An aspartate on a loop marks this site on Denvervirus dUTP diphosphatase, in company with a second aspartate and short strands bearing valine and threonine. All structures and effects described here are computational predictions, judged at the interface rather than measured.

Target: MKIKIKMFEDDPLFKPKRAHYNDAGADVRSTVDTVILPGQTVKIPLGFGLELPDGYMGVMMSRSGLASKGLVSQNAPVDSGYKGQVHAILTNTTNLAMTIDRFTRVAQLVIVPIMVADFVEEFGNERTSDGFGSTGIK

Starting minibinder: MTKEEVLKEFEENVPSHLKALGELYGRKKKRKGKLSKKDDEYFLSIYENGMEWVIEQAKEKLKKAEEEEQ

A model of the two together, with the target as the first chain:
Amino acid sequence: MKIKIKMFEDDPLFKPKRAHYNDAGADVRSTVDTVILPGQTVKIPLGFGLELPDGYMGVMMSRSGLASKGLVSQNAPVDSGYKGQVHAILTNTTNLAMTIDRFTRVAQLVIVPIMVADFVEEFGNERTSDGFGSTGIK
Amino acid sequence: MTKEEVLKEFEENVPSHLKALGELYGRKKKRKGKLSKKDDEYFLSIYENGMEWVIEQAKEKLKKAEEEEQ
């Protein structure tokens, strides 16, 4: 499957790249130098945009090496209609200031198929009132 | 957190931020040779925004610590 990208940075290093052909995620890099203070969450521009097909989302997932050091990626979805520059949303869960240099691999991009559902206020007649375990209480 | 723990955290965060910023600035200068006025303004903005964050977090935690001592 091919995903078209729009580059917001001239350097080709900002193009998402898999380390191995079958990896779930492609490495993405920070375009900026920044400090992430203890407990702080920051948005880091990644230098590209995605042209996602309908029924797909992008998600910036943590890199295990950074997550084990306490720098974690929030998994906010990138919608198929979004055409702007994408960001990694990183939280420093430690008590020490952390730095991110430009070009540092800060997350991995995963493309996920999704069901775009219509939500309706209808229930099937086959369902009984069996209690919490089957349908929950409203 | 106690008031004392919040104040100690604040005392540590200020120099930690300066150290981190200085290391980041130094690495960029080494890589680039000479930093522009725009580069300097950007790093000053990181410092300023980071200090605002540190101050607001400390104020919020102190307020919560005082409420828990009642």

Each variant changes binder residues in the template, meaning the best design so far.

Problem: True or false: with R31L and W53N, the binder is predicted to bind less well than the template.

Solution: True, far less well. No reliable pose emerges. In the template, R31 on helix 1 grazes target D33 and R102, while W53 on helix 2 covers target L37, G39 and Q40. Small, polar asparagine probably cannot replace that ring, though either change could be responsible.

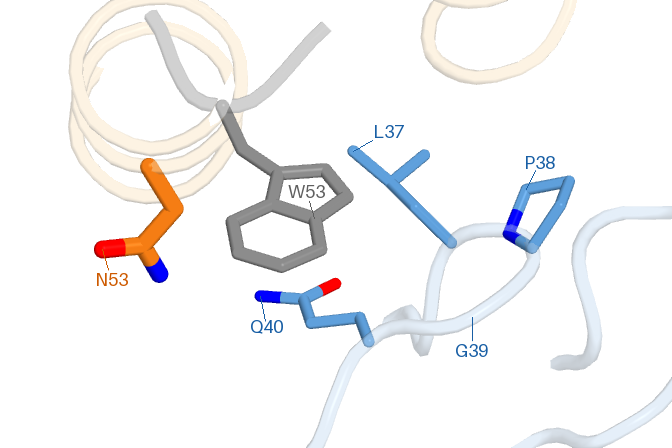
W53N beside target L37, P38, G39 and Q40, with the old side chain gray, the new orange and the target's residues blue. The close-ups each come from a single predicted structure, whose polar contacts are dashed; the description keeps to bonds found in a majority of the models.

Problem: Label the predicted effect of R27Y with Y42K: beneficial, detrimental or neutral.

Solution: Strongly detrimental, with no dependable pose. Binder R27 normally hydrogen-bonds to target T99 and forms a salt bridge with D101; binder Y42 hydrogen-bonds to the target's D33 backbone. Tyrosine at 27 lacks the charge for that bridge, a plausible cause.

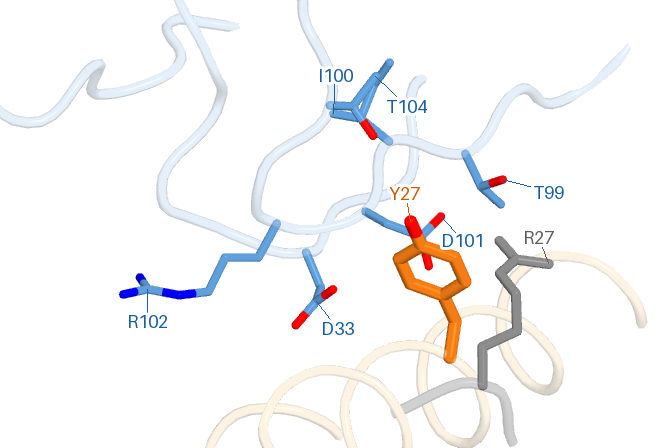
R27Y, laid onto the earlier design's pose, near target D33, T99 and D101.

Problem: Does the E52K, W53F variant lose predicted affinity?

Solution: No, it gains affinity. F53 keeps tryptophan's contacts with target L37, G39 and Q40, and binder Q57 adds a hydrogen bond to the target's P38 backbone. Position 52 makes no steady contact either way. The new bond may help, but the changes cannot be separated. This becomes the template.

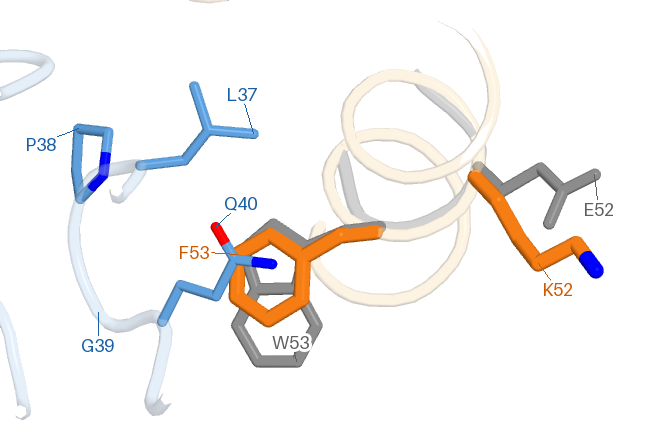
W53F and E52K with target L37, P38, G39 and Q40.

Problem: True or false: K28R with I46V weakens predicted binding.

Solution: False; it binds about as well, and the template stays. R28 preserves the salt bridge to target D33 and adds packing, while V46 still rests on target V35. Binder R31 trades its D101 bridge for contact with target F103. Both changes conserve side-chain character, which probably explains the tolerance.

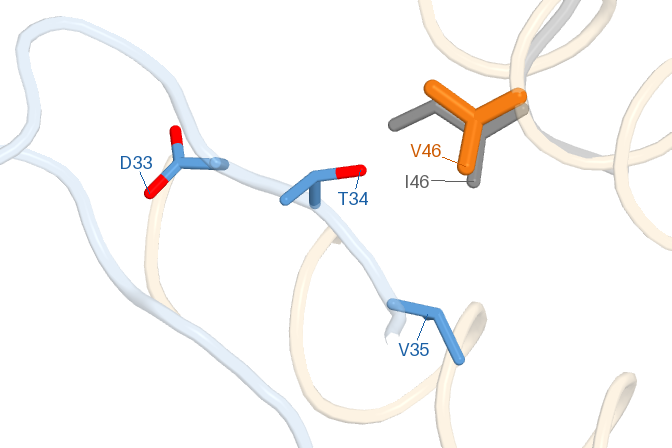
I46V beside target D33, T34 and V35.

Problem: Is R31H with F53M predicted to be beneficial, detrimental or neutral?

Solution: Severely detrimental; the model finds no convincing pose. In this template, binder R31 bridges target D33 and D101, which mostly uncharged histidine would do poorly. Methionine also removes the flat ring lying against target L37, G39 and Q40. Either loss might matter.

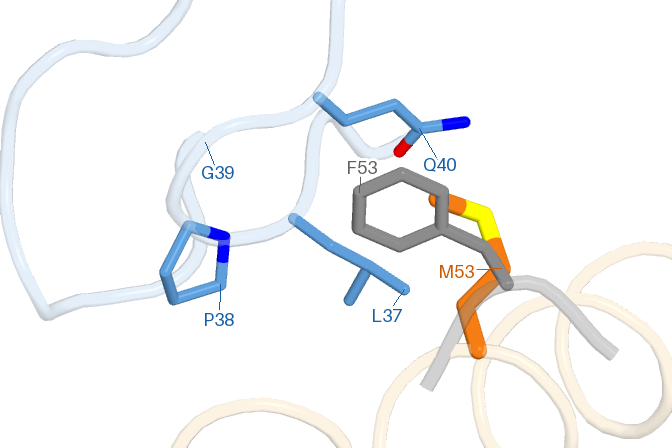
F53M beside target L37, P38, G39 and Q40.

Problem: Do H17F and F53W cost predicted affinity?

Solution: No, affinity rises. Like histidine, F17 touches target V35 and L37, but its nonpolar ring may suit them better. W53 keeps the same partners and binder V54 reaches target L37, although binder A20 leaves V35 and the Q57 hydrogen bond disappears. Both changes enter the template.

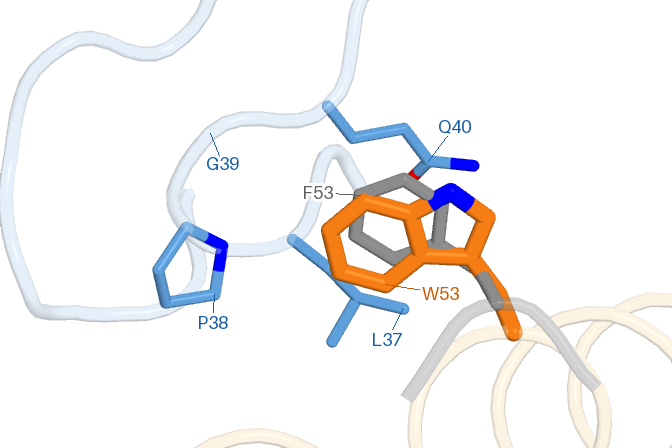
F53W against target L37, P38, G39 and Q40.

Problem: True or false: with Y42V and W53F, modelled binding falls below the template's.

Solution: False; it is about level, so the template is kept. V42 gives up tyrosine's hydrogen bond and packing at target D33. F53 holds target L37 and Q40 but not G39, and binder Q57 regains its bond to P38. Y42 appears dispensable, unless that bond compensates.

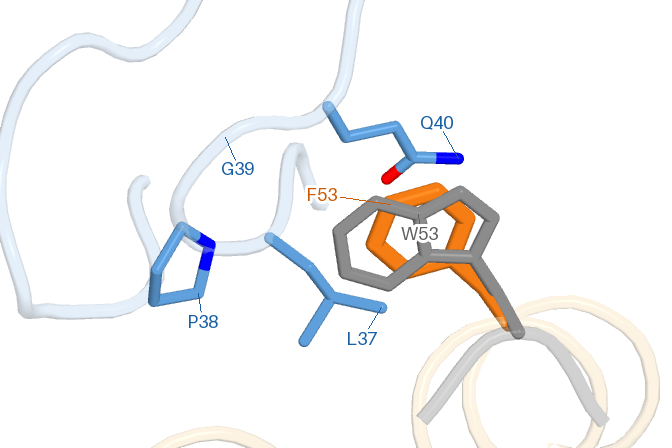
W53F next to target L37, P38, G39 and Q40.

Problem: Choose a predicted label for R27H with G50I: beneficial, detrimental or neutral.

Solution: Detrimental, by a wide margin. H27 hydrogen-bonds to target D101, but arginine's salt bridge and T99 bond are gone. I50 presses on target L37, which glycine only brushed. Binder F17 shifts from V35 to P38 and A97, S16 loses its bond to the A97 backbone, and R31 loses its D101 bridge. Lost charge and added bulk may both displace the binder.

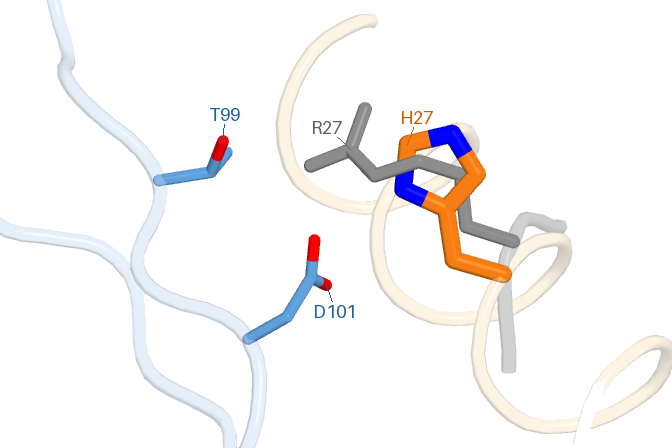
R27H with target T99 and D101.

Problem: Is the L24M, I46N variant expected to lose affinity?

Solution: Yes, a great deal. Binder L24 nestles among target D33, T34, T99 and D101; methionine reaches V35 but leaves D101. N46 only skims the V35 that isoleucine packed against. A polar amide probably suits that nonpolar neighbour poorly, though M24 may contribute.

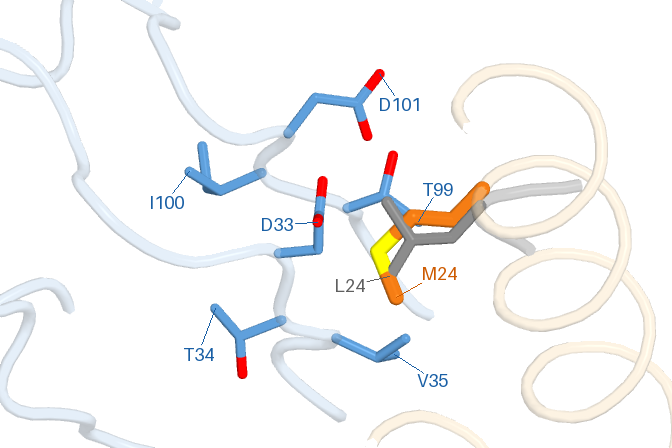
L24M among target D33, T34, V35, T99 and D101.

Problem: True or false: L24A with W53F lowers predicted binding.

Solution: True, sharply. A24 retains only a faint touch on target T99. F53 keeps target L37, G39 and Q40, and the Q57 bond returns. Since W53F was tolerated alongside Y42V, the space left by removing leucine is the likelier cause.

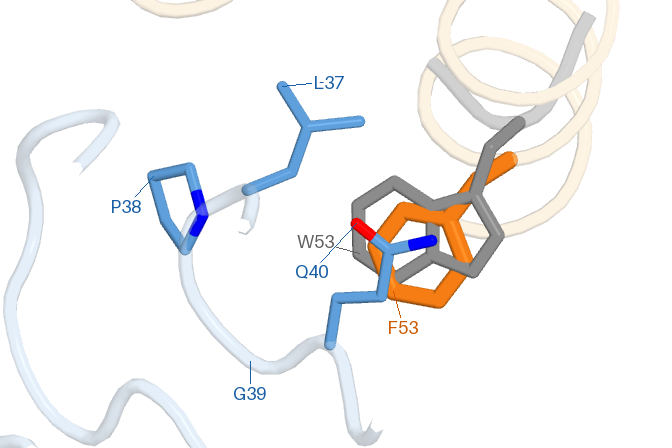
W53F near target L37, P38, G39 and Q40.

Problem: Are R27L and R31F, as modelled, beneficial, detrimental or neutral?

Solution: Heavily detrimental, leaving no credible pose. The two arginines supplied salt bridges to target D33 and D101 and a hydrogen bond to T99. Hydrophobic replacements offer neither, presumably leaving the aspartates short of partners.

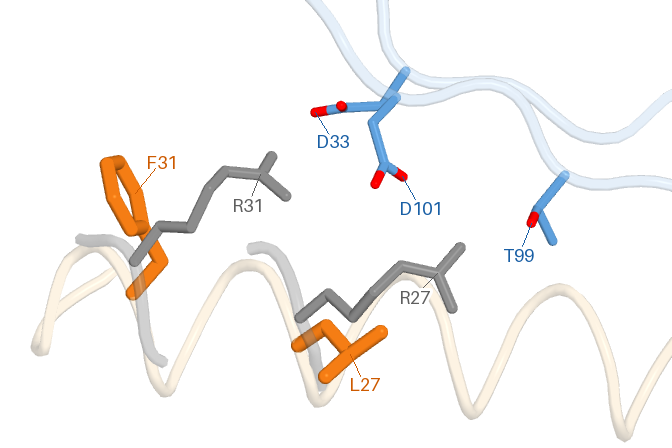
R27L and R31F facing target D33, T99 and D101.

Problem: Does predicted affinity drop with Y42E and I46M?

Solution: Yes, it drops. E42 loses tyrosine's hold on target D33, binder F43 also leaves D33, and M46 contacts target T34 instead of V35. Valine at 42 shed the same tyrosine contacts without evident harm, so suspicion falls on the extra negative charge near D33 or the lost V35 packing.

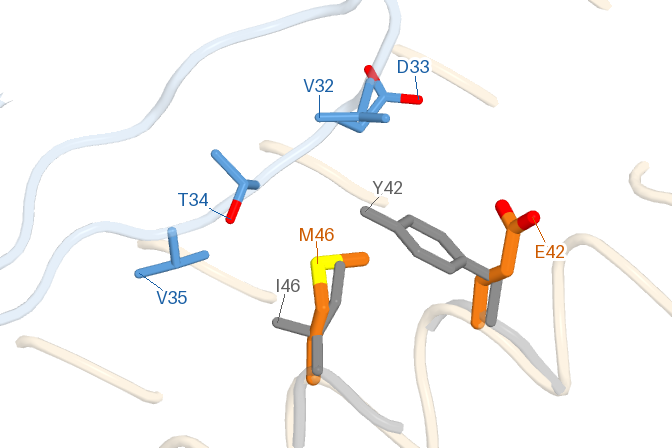
I46M and Y42E near target V32, D33, T34 and V35.

Problem: True or false: with L21F and R27Q, the binder is predicted to fall short of the template.

Solution: True, far short. Binder F21 scarcely meets target V35, where leucine packed, though A20 regains contact there. Q27 makes no lasting contact, forfeiting target T99 and D101. Shorter, uncharged glutamine seems a poor substitute for arginine.

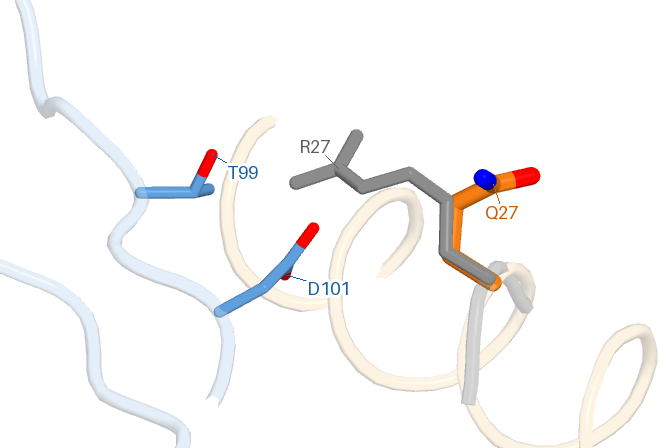
R27Q beside target T99 and D101.

Problem: Pick the predicted effect of P15K with L21F: beneficial, detrimental or neutral.

Solution: Beneficial, and this becomes the template. Position 15 has no stable target contact before or after, F21 again just grazes target V35, and binder S16 gains packing on target L96. These contacts hardly explain the gain; replacing proline may let helix 1 settle differently. The result also points to R27Q as the previous variant's liability.

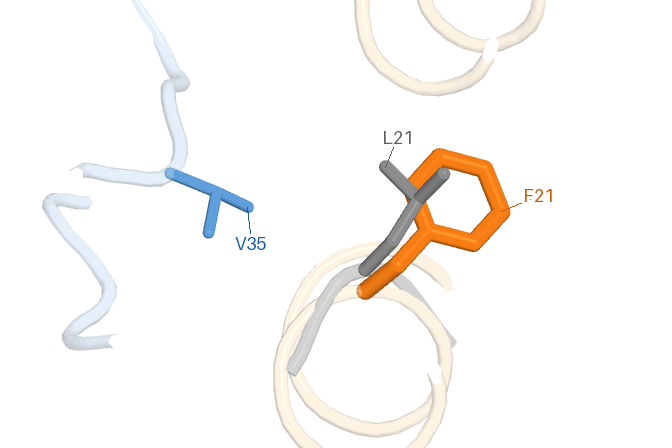
L21F beside target V35.

Problem: Does the L24K, R27Q variant give up predicted affinity?

Solution: Yes, drastically, and no trustworthy pose remains. Lysine puts a charge where leucine packed among target D33, T34, T99 and D101, while glutamine again removes arginine's charge. The nearby aspartates apparently do not make lysine at 24 a replacement for arginine at 27.

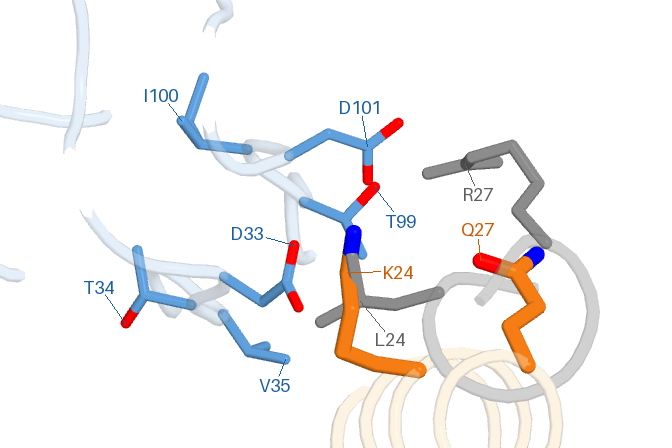
L24K and R27Q with target D33, T34, T99 and D101.

Problem: True or false: R31Y with W53H reduces modelled binding.

Solution: True, it binds less well. Y31 makes no steady contact, abandoning the bridges to target D33 and D101. H53 keeps target L37 and Q40 but loses P38 and G39. Both the missing charge and the smaller, more polar ring may count.

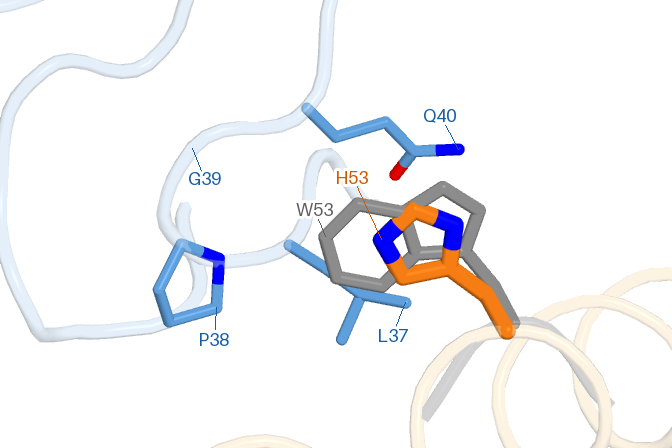
W53H against target L37, P38, G39 and Q40.

Problem: Classify the prediction for L24Q with G50L: beneficial, detrimental or neutral.

Solution: Very detrimental, without a well-defined pose. Glutamine makes leucine's contact with target D33, T34, T99 and D101 polar, while L50 adds bulk where glycine lay close to target L37. Either could disturb the fit.

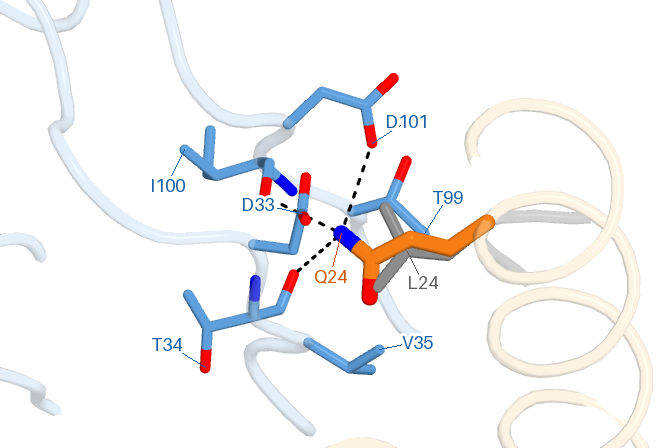
L24Q among target D33, T34, T99 and D101.

The best design carries P15K, H17F, L21F and E52K, with W53 restored. Its predicted binding is far better than the start's, and its modelled interface is confident.

Final design: MTKEEVLKEFEENVKSFLKAFGELYGRKKKRKGKLSKKDDEYFLSIYENGMKWVIEQAKEKLKKAEEEEQ

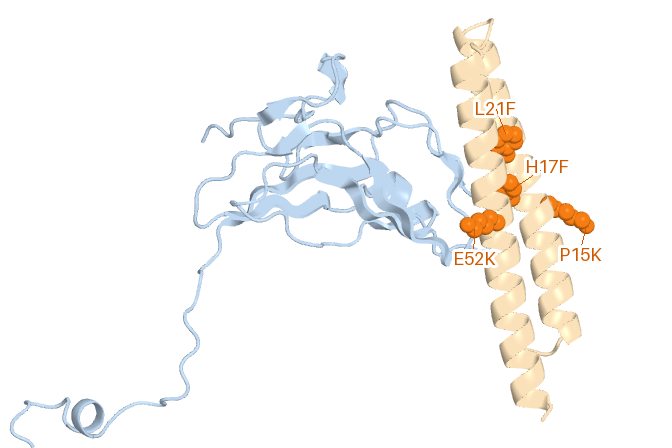
The whole final complex, with the target pale blue, the binder pale orange and side chains that differ from the start as orange spheres.

The predictions favor positive charge facing target D33 and D101: arginine at binder positions 27 and 31, and lysine or arginine at 28. Beside these, they favor leucine at 24, packed against target T34 and T99. Target V35 and L37 suit nonpolar partners, with phenylalanine at 17 and isoleucine or valine at 46, while the L37 to Q40 stretch suits tryptophan or phenylalanine at 53. Position 42 can do without tyrosine.

Because changes came in pairs, individual blame remains an inference. Even so, the predictions argue against removing the charge at 27 or 31, replacing L24, adding bulk at 50, placing an acid at 42, or putting polar side chains at 46 or 53.